The target is a YdhG-like domain-containing protein from Micrococcales. Its binding site spans strands, loops and the edges of helices, mixing aromatic and aliphatic side chains with charged ones.

Target sequence: MGEVSDYIAGLEAPDRDVMERIRARAVSLVPDAVEGVSYGMPALRYRDSPLLSIMKAKAHIGLYPYSPPVIEAVASELEGYSWAKGTIRFTPEHPLPDSLVDRIILLRRDEIDEKKKR

Starting antibody Fv: VH: EVQLVESGGGLVQPGGSLRLSCAASGFTLSSYIMNWVRQAPGKGLEWVGEIISIGRTDTTHYAESVKGRFTISRDDSKNSLYLQMNSLKTEDTAVYYCARGFSWWRRILDDEDYEYPWGQGTTVTVSS VL: DIVMTQTPLSLSVTPGQPASISCKSSQSLLLFIGINALNWVLQKPGQSPQRLIYEASKRSSGVPDRFSGSGSGTDFTLKISRVEAEDVGVYYCMQAYEYPTFGQGTKLEIK

Co-folded model of the target and the binder:
Amino acid sequence: MGEVSDYIAGLEAPDRDVMERIRARAVSLVPDAVEGVSYGMPALRYRDSPLLSIMKAKAHIGLYPYSPPVIEAVASELEGYSWAKGTIRFTPEHPLPDSLVDRIILLRRDEIDEKKKR
Amino acid sequence: EVQLVESGGGLVQPGGSLRLSCAASGFTLSSYIMNWVRQAPGKGLEWVGEIISIGRTDTTHYAESVKGRFTISRDDSKNSLYLQMNSLKTEDTAVYYCARGFSWWRRILDDEDYEYPWGQGTTVTVSS
Amino acid sequence: DIVMTQTPLSLSVTPGQPASISCKSSQSLLLFIGINALNWVLQKPGQSPQRLIYEASKRSSGVPDRFSGSGSGTDFTLKISRVEAEDVGVYYCMQAYEYPTFGQGTKLEIK
Repeated sequence: MGEVSDYIAGLEAPDRDVMERIRARAVSLVPDAVEGVSYGMPALRYRDSPLLSIMKAKAHIGLYPYSPPVIEAVASELEGYSWAKGTIRFTPEHPLPDSLVDRIILLRRDEIDEKKKR
Repeated sequence: EVQLVESGGGLVQPGGSLRLSCAASGFTLSSYIMNWVRQAPGKGLEWVGEIISIGRTDTTHYAESVKGRFTISRDDSKNSLYLQMNSLKTEDTAVYYCARGFSWWRRILDDEDYEYPWGQGTTVTVSS
Repeated sequence: DIVMTQTPLSLSVTPGQPASISCKSSQSLLLFIGINALNWVLQKPGQSPQRLIYEASKRSSGVPDRFSGSGSGTDFTLKISRVEAEDVGVYYCMQAYEYPTFGQGTKLEIK
């Protein structure tokens, strides 16, 4: 198991289950991603860049796409959620919709691919 | 209140060993990156190494000057950080500080104070 | 390692006069969230280092407003608008982009 999987497996339900669902979706959407560490967090990494991290804090879970522009691109879909330049906050009781999670992941992947072109 | 208190310094001969301790209070040490930093007499500050806790796994990194000789560990039940120093050299003579490392995800996610708290230091003298 | 280069290494200042210290990093300290990971710390004689400035320009609690930090990327400056006797010590820039590394230090003395 890798750094992201090990971190999530050590959490309690319902945090573990919600975060594992997001990890599994990310790996399915970006099969070349690998588990590692970035910025002191367990991270999925793609083409030597951080793709996504998911971290549990006291009161909420943070989703880190490593890109303020990606968060800005989905900001209209974040009504009801707290967010900042580098993270989107949610809870197991108010989870992010799967379609939004997927869009965030794919936007970050596309951003990494665009910077690595040519 | 966040506090870090180092101890275990002393006089040791070249080739000897010492174990430094850092007792943390006001926060859970295993939730943060922790660092050892040293300062030789009349010299500047030098990073020694870090320990990063990820899940149940610790990851350590060291400055080249101490790699293979120094080992960082922690004891969660005592909320304490340790620096095991082996094969000591005279150039290891310094005041050793523990410091809470920088956690950008906590700064972003929790708006938590991410200051670099420093201990008061403990002195290691390596001399014949 | 991120190499931090500090100038000058020594400064002798008449009380009430300004002081300025430069710090350059071997790579950009600008994080993905637009924050510069640069601290200024002061070590007064006989004391442990204390943070003065973080995120390049923010003063720590209790730091007088005569201290100001500026810069971005690789070039940073600490300014003291009017030096006082209590400002004596060694000033270090410190990067917090990854594991910390430090400039050589600038010793500030009063003439």

Numbering runs sequentially along each chain, without an antibody scheme. At the start, heavy Ile54, Trp105, Ile108 and Leu109 meet the target, along with light Leu31 and Phe32. Each round edits the best design so far, called the reference. All structures and binding outcomes here are computed predictions, not measurements.

## Round 1: Light 31

Is there any binding benefit from light p.Leu31Tyr?

Result: None; it's a predicted liability. In CDR-L1, leucine rests against target Tyr39. With tyrosine, the antibody cannot be placed reliably, so a poor fit for the larger ring is only a guess.

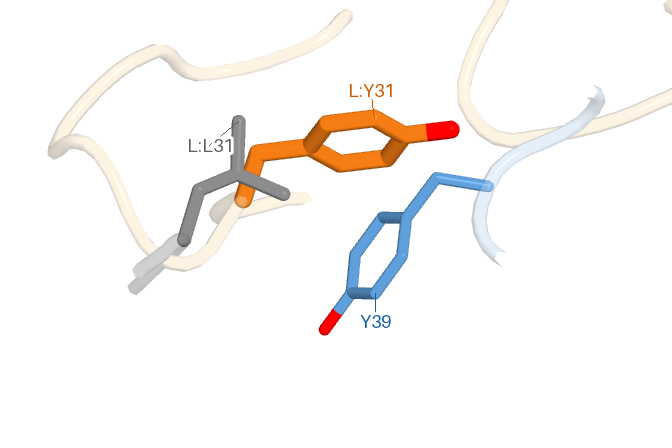
Light p.Leu31Tyr beside target Tyr39, with the old side chain gray, the new one orange and the target blue. The close-ups each come from a single predicted structure, whose polar contacts are dashed; only those that persist from model to model count as bonds in the text.

## Round 2: Heavy 108 and 109

Is binding diminished by heavy p.Ile108Val with heavy p.Leu109Tyr?

Result: No, predicted binding is about the same, and the reference stays. In CDR-H3, Ile108 contacts target Tyr64 and Thr87 and makes a backbone hydrogen bond to Arg89, which valine merely grazes. Tyr109 keeps leucine's contacts with target Ala57 and Tyr64 but drops His60, Gly62 and Arg89. A new hydrogen bond from heavy Trp105 to the target's Gly40 backbone may compensate.

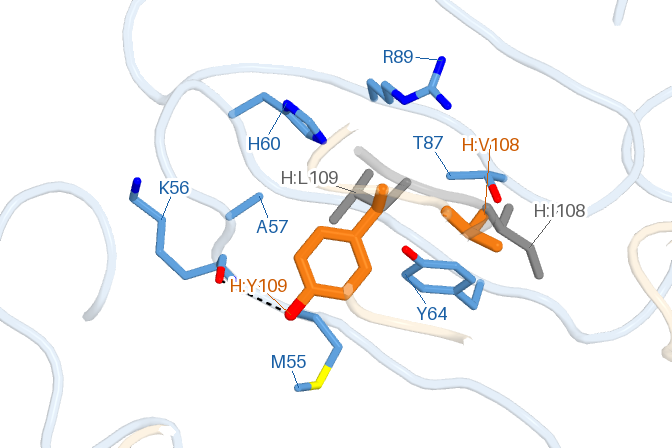
Heavy p.Ile108Val and p.Leu109Tyr near target Ala57, Tyr64, Thr87 and Arg89.

## Round 3: Heavy 110, light 32

How does the variant with heavy p.Asp110Ile and light p.Phe32Met bind?

Result: More weakly than the reference, by prediction. Heavy Asp110 only brushes target Ala57, whereas light Phe32 lies against target Tyr39, Tyr66 and Gly86. Losing that aromatic packing is a plausible cause, but the edits come together and the new pose is uncertain.

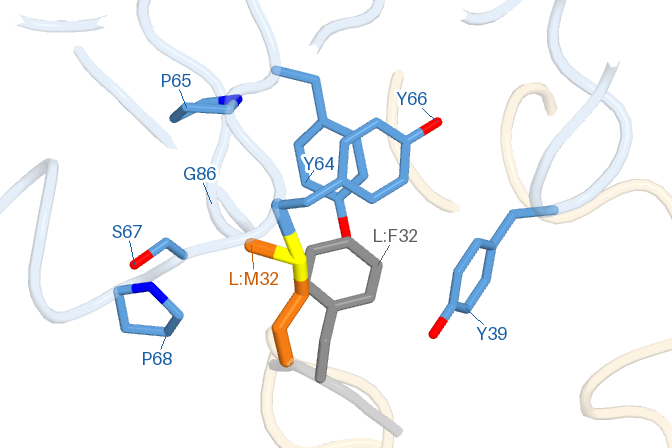
Light p.Phe32Met among target Tyr39, Tyr64, Tyr66 and Gly86.

## Round 4: Light 33

How does binding shift, if at all, with light p.Ile33Tyr?

Result: The prediction shifts downward. This CDR-L1 isoleucine skims target Lys85 and Gly86. Tyrosine may be too bulky there, though no dependable pose emerges to show it.

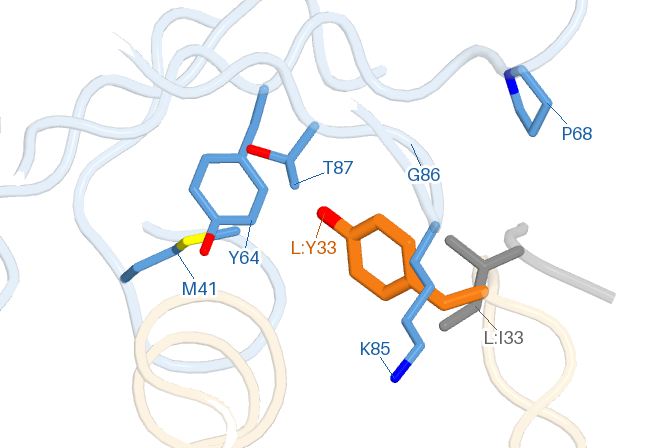
Light p.Ile33Tyr near target Tyr64, Lys85 and Gly86.

## Round 5: Heavy 105, light 32

Does heavy p.Trp105Ser with light p.Phe32Leu improve binding, or is the pair a liability?

Result: It's a predicted liability. Heavy Trp105 covers target Met41 and Met55, while light Phe32 meets target Tyr39 and Tyr66. Removing both rings probably sacrifices hydrophobic packing, but the variant's placement is unreliable and neither edit can be blamed alone.

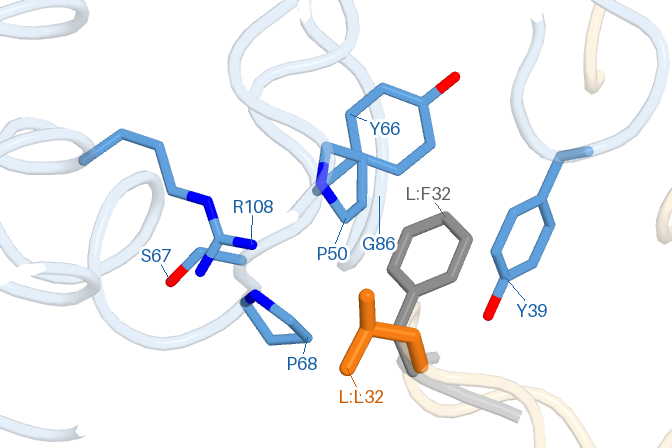
Light p.Phe32Leu near target Tyr39, Tyr66 and Gly86.

## Round 6: Heavy 54

Is heavy p.Ile54Phe deleterious to binding?

Result: No; it is predicted to be highly advantageous, and it joins the reference. In CDR-H2, isoleucine touches target Val37 and Pro42. Phenylalanine keeps both and reaches Glu3 and Met41, while heavy Thr59 settles against target Val37. The broad ring seems to cover this largely nonpolar patch more fully.

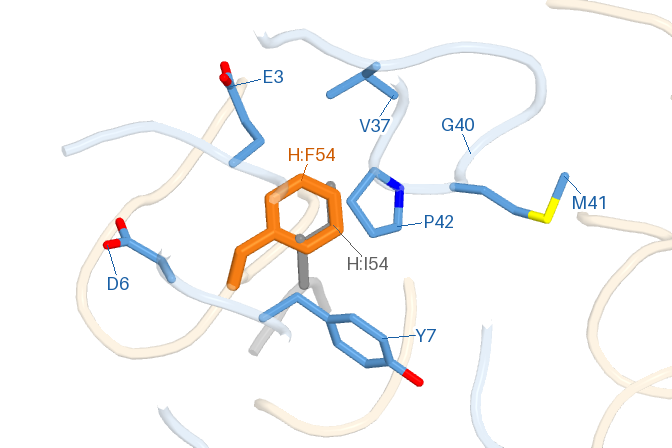
Heavy p.Ile54Phe with target Glu3, Val37, Met41 and Pro42.

## Round 7: Light 32 and 97

Any binding benefit from light p.Phe32Arg with light p.Tyr97Arg?

Result: None; the pair is a large predicted liability. Light Arg32 trades packing against target Tyr39, Tyr64, Tyr66 and Gly86 for a hydrogen bond to the Tyr66 backbone, and lands near the target's similarly charged Arg108. In CDR-L3, Arg97 hydrogen-bonds to target Tyr39 where tyrosine had packed. Lost packing and charge repulsion probably outweigh the new bonds.

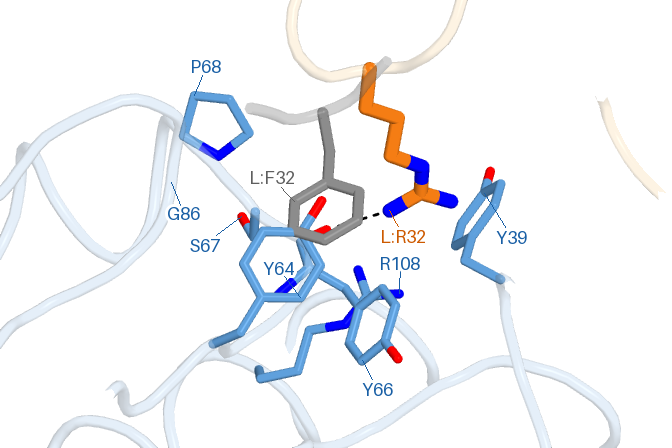
Light p.Phe32Arg with target Tyr39, Tyr64, Tyr66 and Arg108.

## Round 8: Heavy 57 and 104

Is binding diminished by heavy p.Thr57Tyr with heavy p.Trp104Val?

Result: Yes, predicted binding is diminished. In CDR-H2, Tyr57 leans on target Glu3 and Asp6 but lacks threonine's hydrogen bond to Asp6. In CDR-H3, the small valine loses tryptophan's contact with target Tyr39. Either loss could matter.

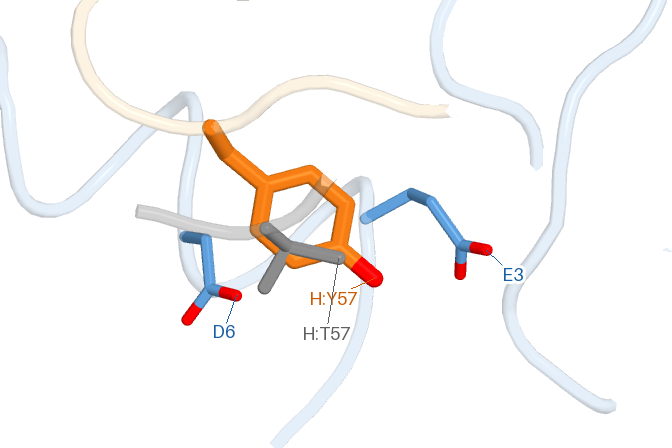
Heavy p.Thr57Tyr beside target Glu3 and Asp6.

## Round 9: Light 33

How does the light p.Ile33Gln variant compare with the reference?

Result: It is expected to bind more weakly. Contact moves from target Gly86 to Lys85. A flexible, polar amide may suit this loop less well than a compact hydrocarbon.

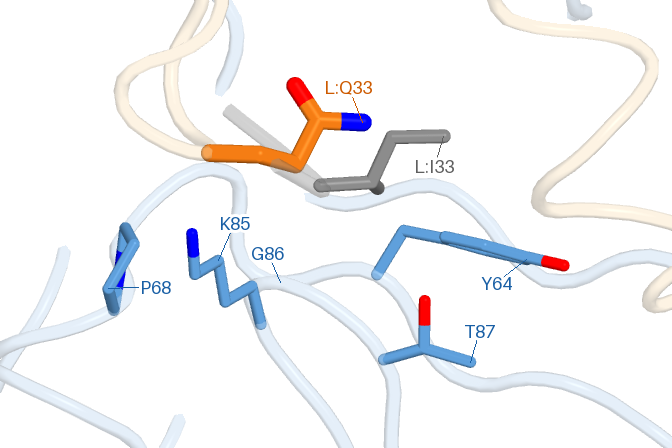
Light p.Ile33Gln near target Lys85 and Gly86.

## Round 10: Heavy 109

Which way, if any, does binding shift with heavy p.Leu109Pro?

Result: It shifts downward in the model. Leucine now sits against target Met55 and Ala57, whereas proline holds no lasting contact. The salt bridge from heavy Glu112 to target Lys58 also disappears, suggesting that proline's constrained backbone reshapes CDR-H3.

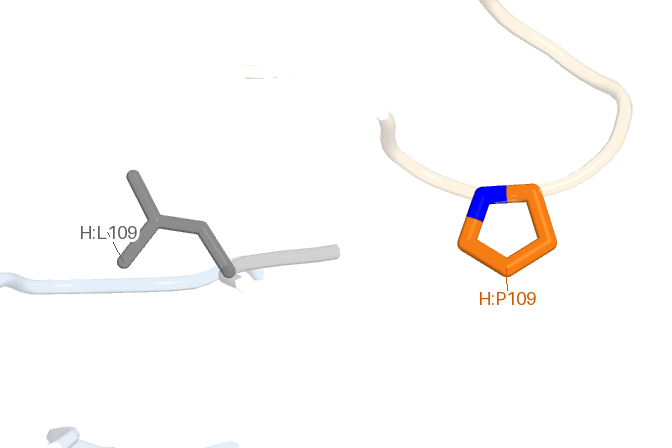
Heavy p.Leu109Pro, with the old binder overlaid on the new pose and no target residue near enough to draw.

## Round 11: Heavy 57, light 99

Does heavy p.Thr57Ser with light p.Tyr99Leu improve binding, or is the pair a liability?

Result: It improves predicted binding, and both edits carry forward. Serine keeps the hydrogen bond to target Asp6 while giving up threonine's packing there. Heavy Arg56 gains packing against Asp6, perhaps using the freed space, and heavy Leu109 reaches target Lys56. Light position 99, in CDR-L3, has no persistent target contact before or after, though an indirect contribution remains possible.

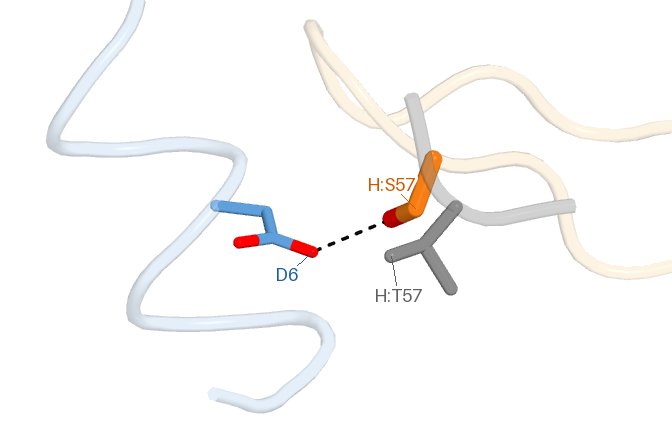
Heavy p.Thr57Ser beside target Asp6.

## Round 12: Heavy 56 and 57

Is heavy p.Arg56Leu with heavy p.Ser57His deleterious to binding?

Result: Yes, the pair is predicted to be deleterious. Arginine contacts target Met1 and forms a salt bridge with Asp6, which leucine scarcely reaches. Histidine still hydrogen-bonds to Asp6, making the lost charge pairing the likelier cause.

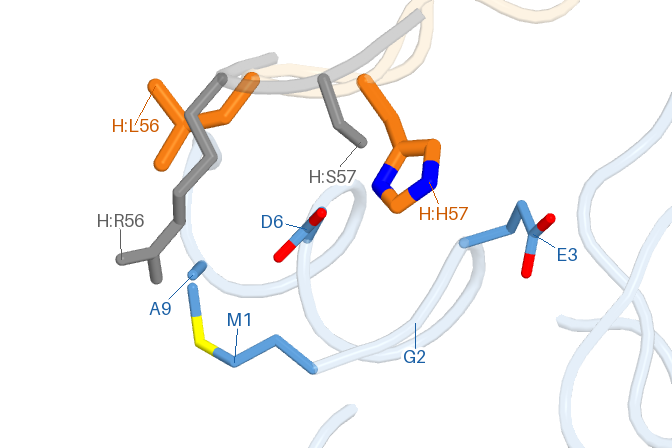
Heavy p.Arg56Leu and p.Ser57His near target Met1, Glu3 and Asp6.

## Round 13: Heavy 54

Any binding benefit from heavy p.Phe54Arg?

Result: None; it's a severe predicted liability. Phenylalanine lies against target Glu3, Val37 and Pro42, and arginine yields no trustworthy pose. Despite the nearby glutamate, this patch appears to favor a nonpolar ring over a positive charge.

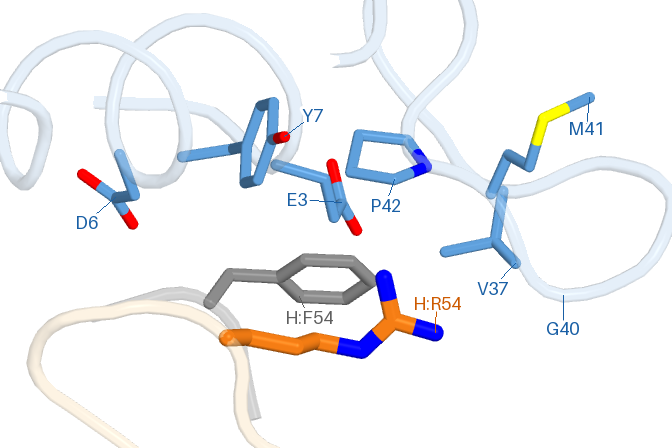
Heavy p.Phe54Arg with target Glu3, Val37 and Pro42.

## Round 14: Light 33 and 97

Is binding diminished by light p.Ile33Tyr with light p.Tyr97Ile?

Result: Yes, modelled binding is greatly diminished. Light Tyr33 exchanges target Gly86 for Tyr64 and Lys85. Light Ile97 still touches target Tyr39 but lacks the hydroxyl for a hydrogen bond, and heavy Trp105 loses its bond to that residue's backbone. Tyr33 is unfavorable alone in round 4, and these lost bonds may add to the cost.

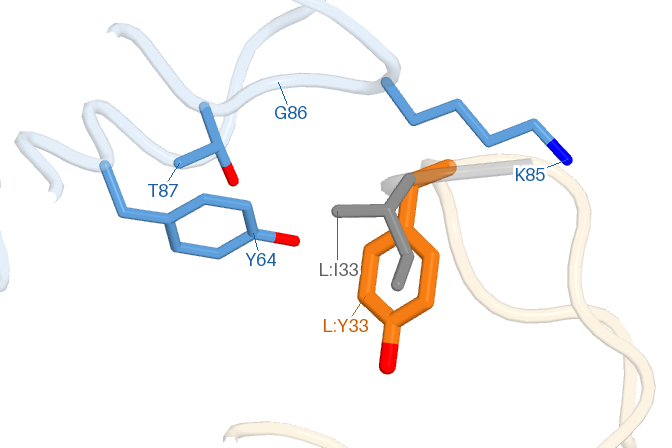
Light p.Ile33Tyr with target Tyr64, Lys85, Gly86 and Thr87.

## Round 15: Heavy 52, light 97

How does the variant with heavy p.Ile52Phe and light p.Tyr97Met bind?

Result: Its computed binding is weaker than the reference's. In CDR-H2, Phe52 loses isoleucine's faint contact with target Val37 and Gly40. Light Met97 gives up both packing and hydrogen bonding with target Tyr39. The salt bridge from heavy Arg56 to target Asp6 goes too, so the cost may be spread across both chains.

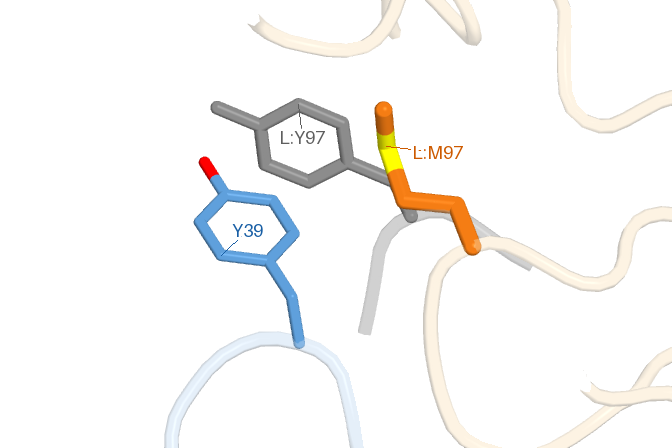
Light p.Tyr97Met beside target Tyr39.

## Round 16: Heavy 108

How does binding shift, if at all, with heavy p.Ile108Val alone?

Result: The prediction doesn't appreciably shift, so the reference stays. Isoleucine has no stable target contact in this reference, and valine only grazes target Tyr64. Heavy Arg56 loses packing against target Asp6, and heavy Trp105 its bond to the target's Tyr39 backbone; the contacts don't explain why those losses are tolerated.

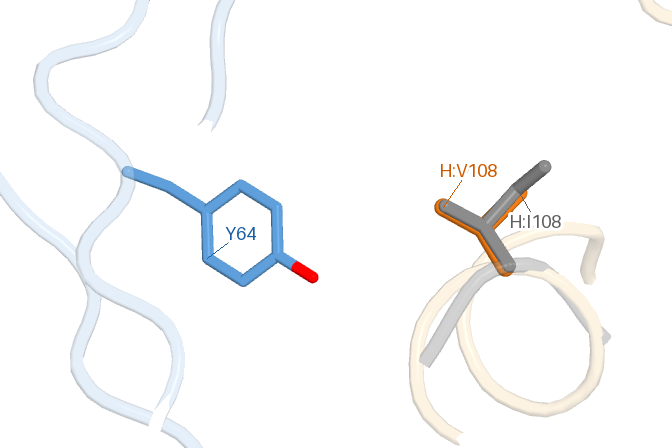
Heavy p.Ile108Val near target Tyr64.

## What this target wants

The best design comes from round 11 and carries heavy p.Ile54Phe, heavy p.Thr57Ser and light p.Tyr99Leu. It is predicted to bind far better than the start, with a confidently modelled interface.

Final sequence: VH: EVQLVESGGGLVQPGGSLRLSCAASGFTLSSYIMNWVRQAPGKGLEWVGEIISFGRSDTTHYAESVKGRFTISRDDSKNSLYLQMNSLKTEDTAVYYCARGFSWWRRILDDEDYEYPWGQGTTVTVSS VL: DIVMTQTPLSLSVTPGQPASISCKSSQSLLLFIGINALNWVLQKPGQSPQRLIYEASKRSSGVPDRFSGSGSGTDFTLKISRVEAEDVGVYYCMQAYELPTFGQGTKLEIK

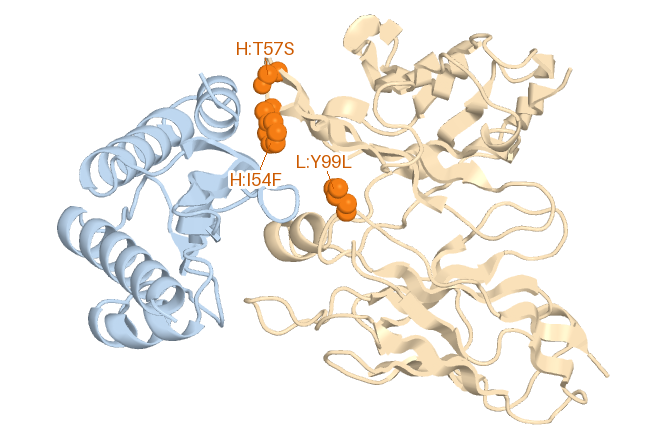
The final complex, with the target pale blue, the binder pale orange and side chains that differ from the start as orange spheres.

The predictions most clearly favor phenylalanine at heavy 54, over target Val37 and Pro42. Nearby, target Asp6 appears best served by a positive charge at heavy 56 and a small hydrogen-bonding side chain at heavy 57, though that evidence comes from paired edits.

Around target Tyr39, they favor keeping light Leu31 and the aromatic light Phe32, light Tyr97, heavy Trp104 and heavy Trp105, the rings again judged only in pairs. Light Ile33 suits target Gly86, heavy Leu109 supplies nonpolar packing near target Met55 and Ala57, and heavy Glu112 pairs with target Lys58. Heavy 108 accepts either isoleucine or valine.

The predictions argue against arginine in place of the interface rings, tyrosine at light 31 or 33, glutamine at light 33, and proline at heavy 109.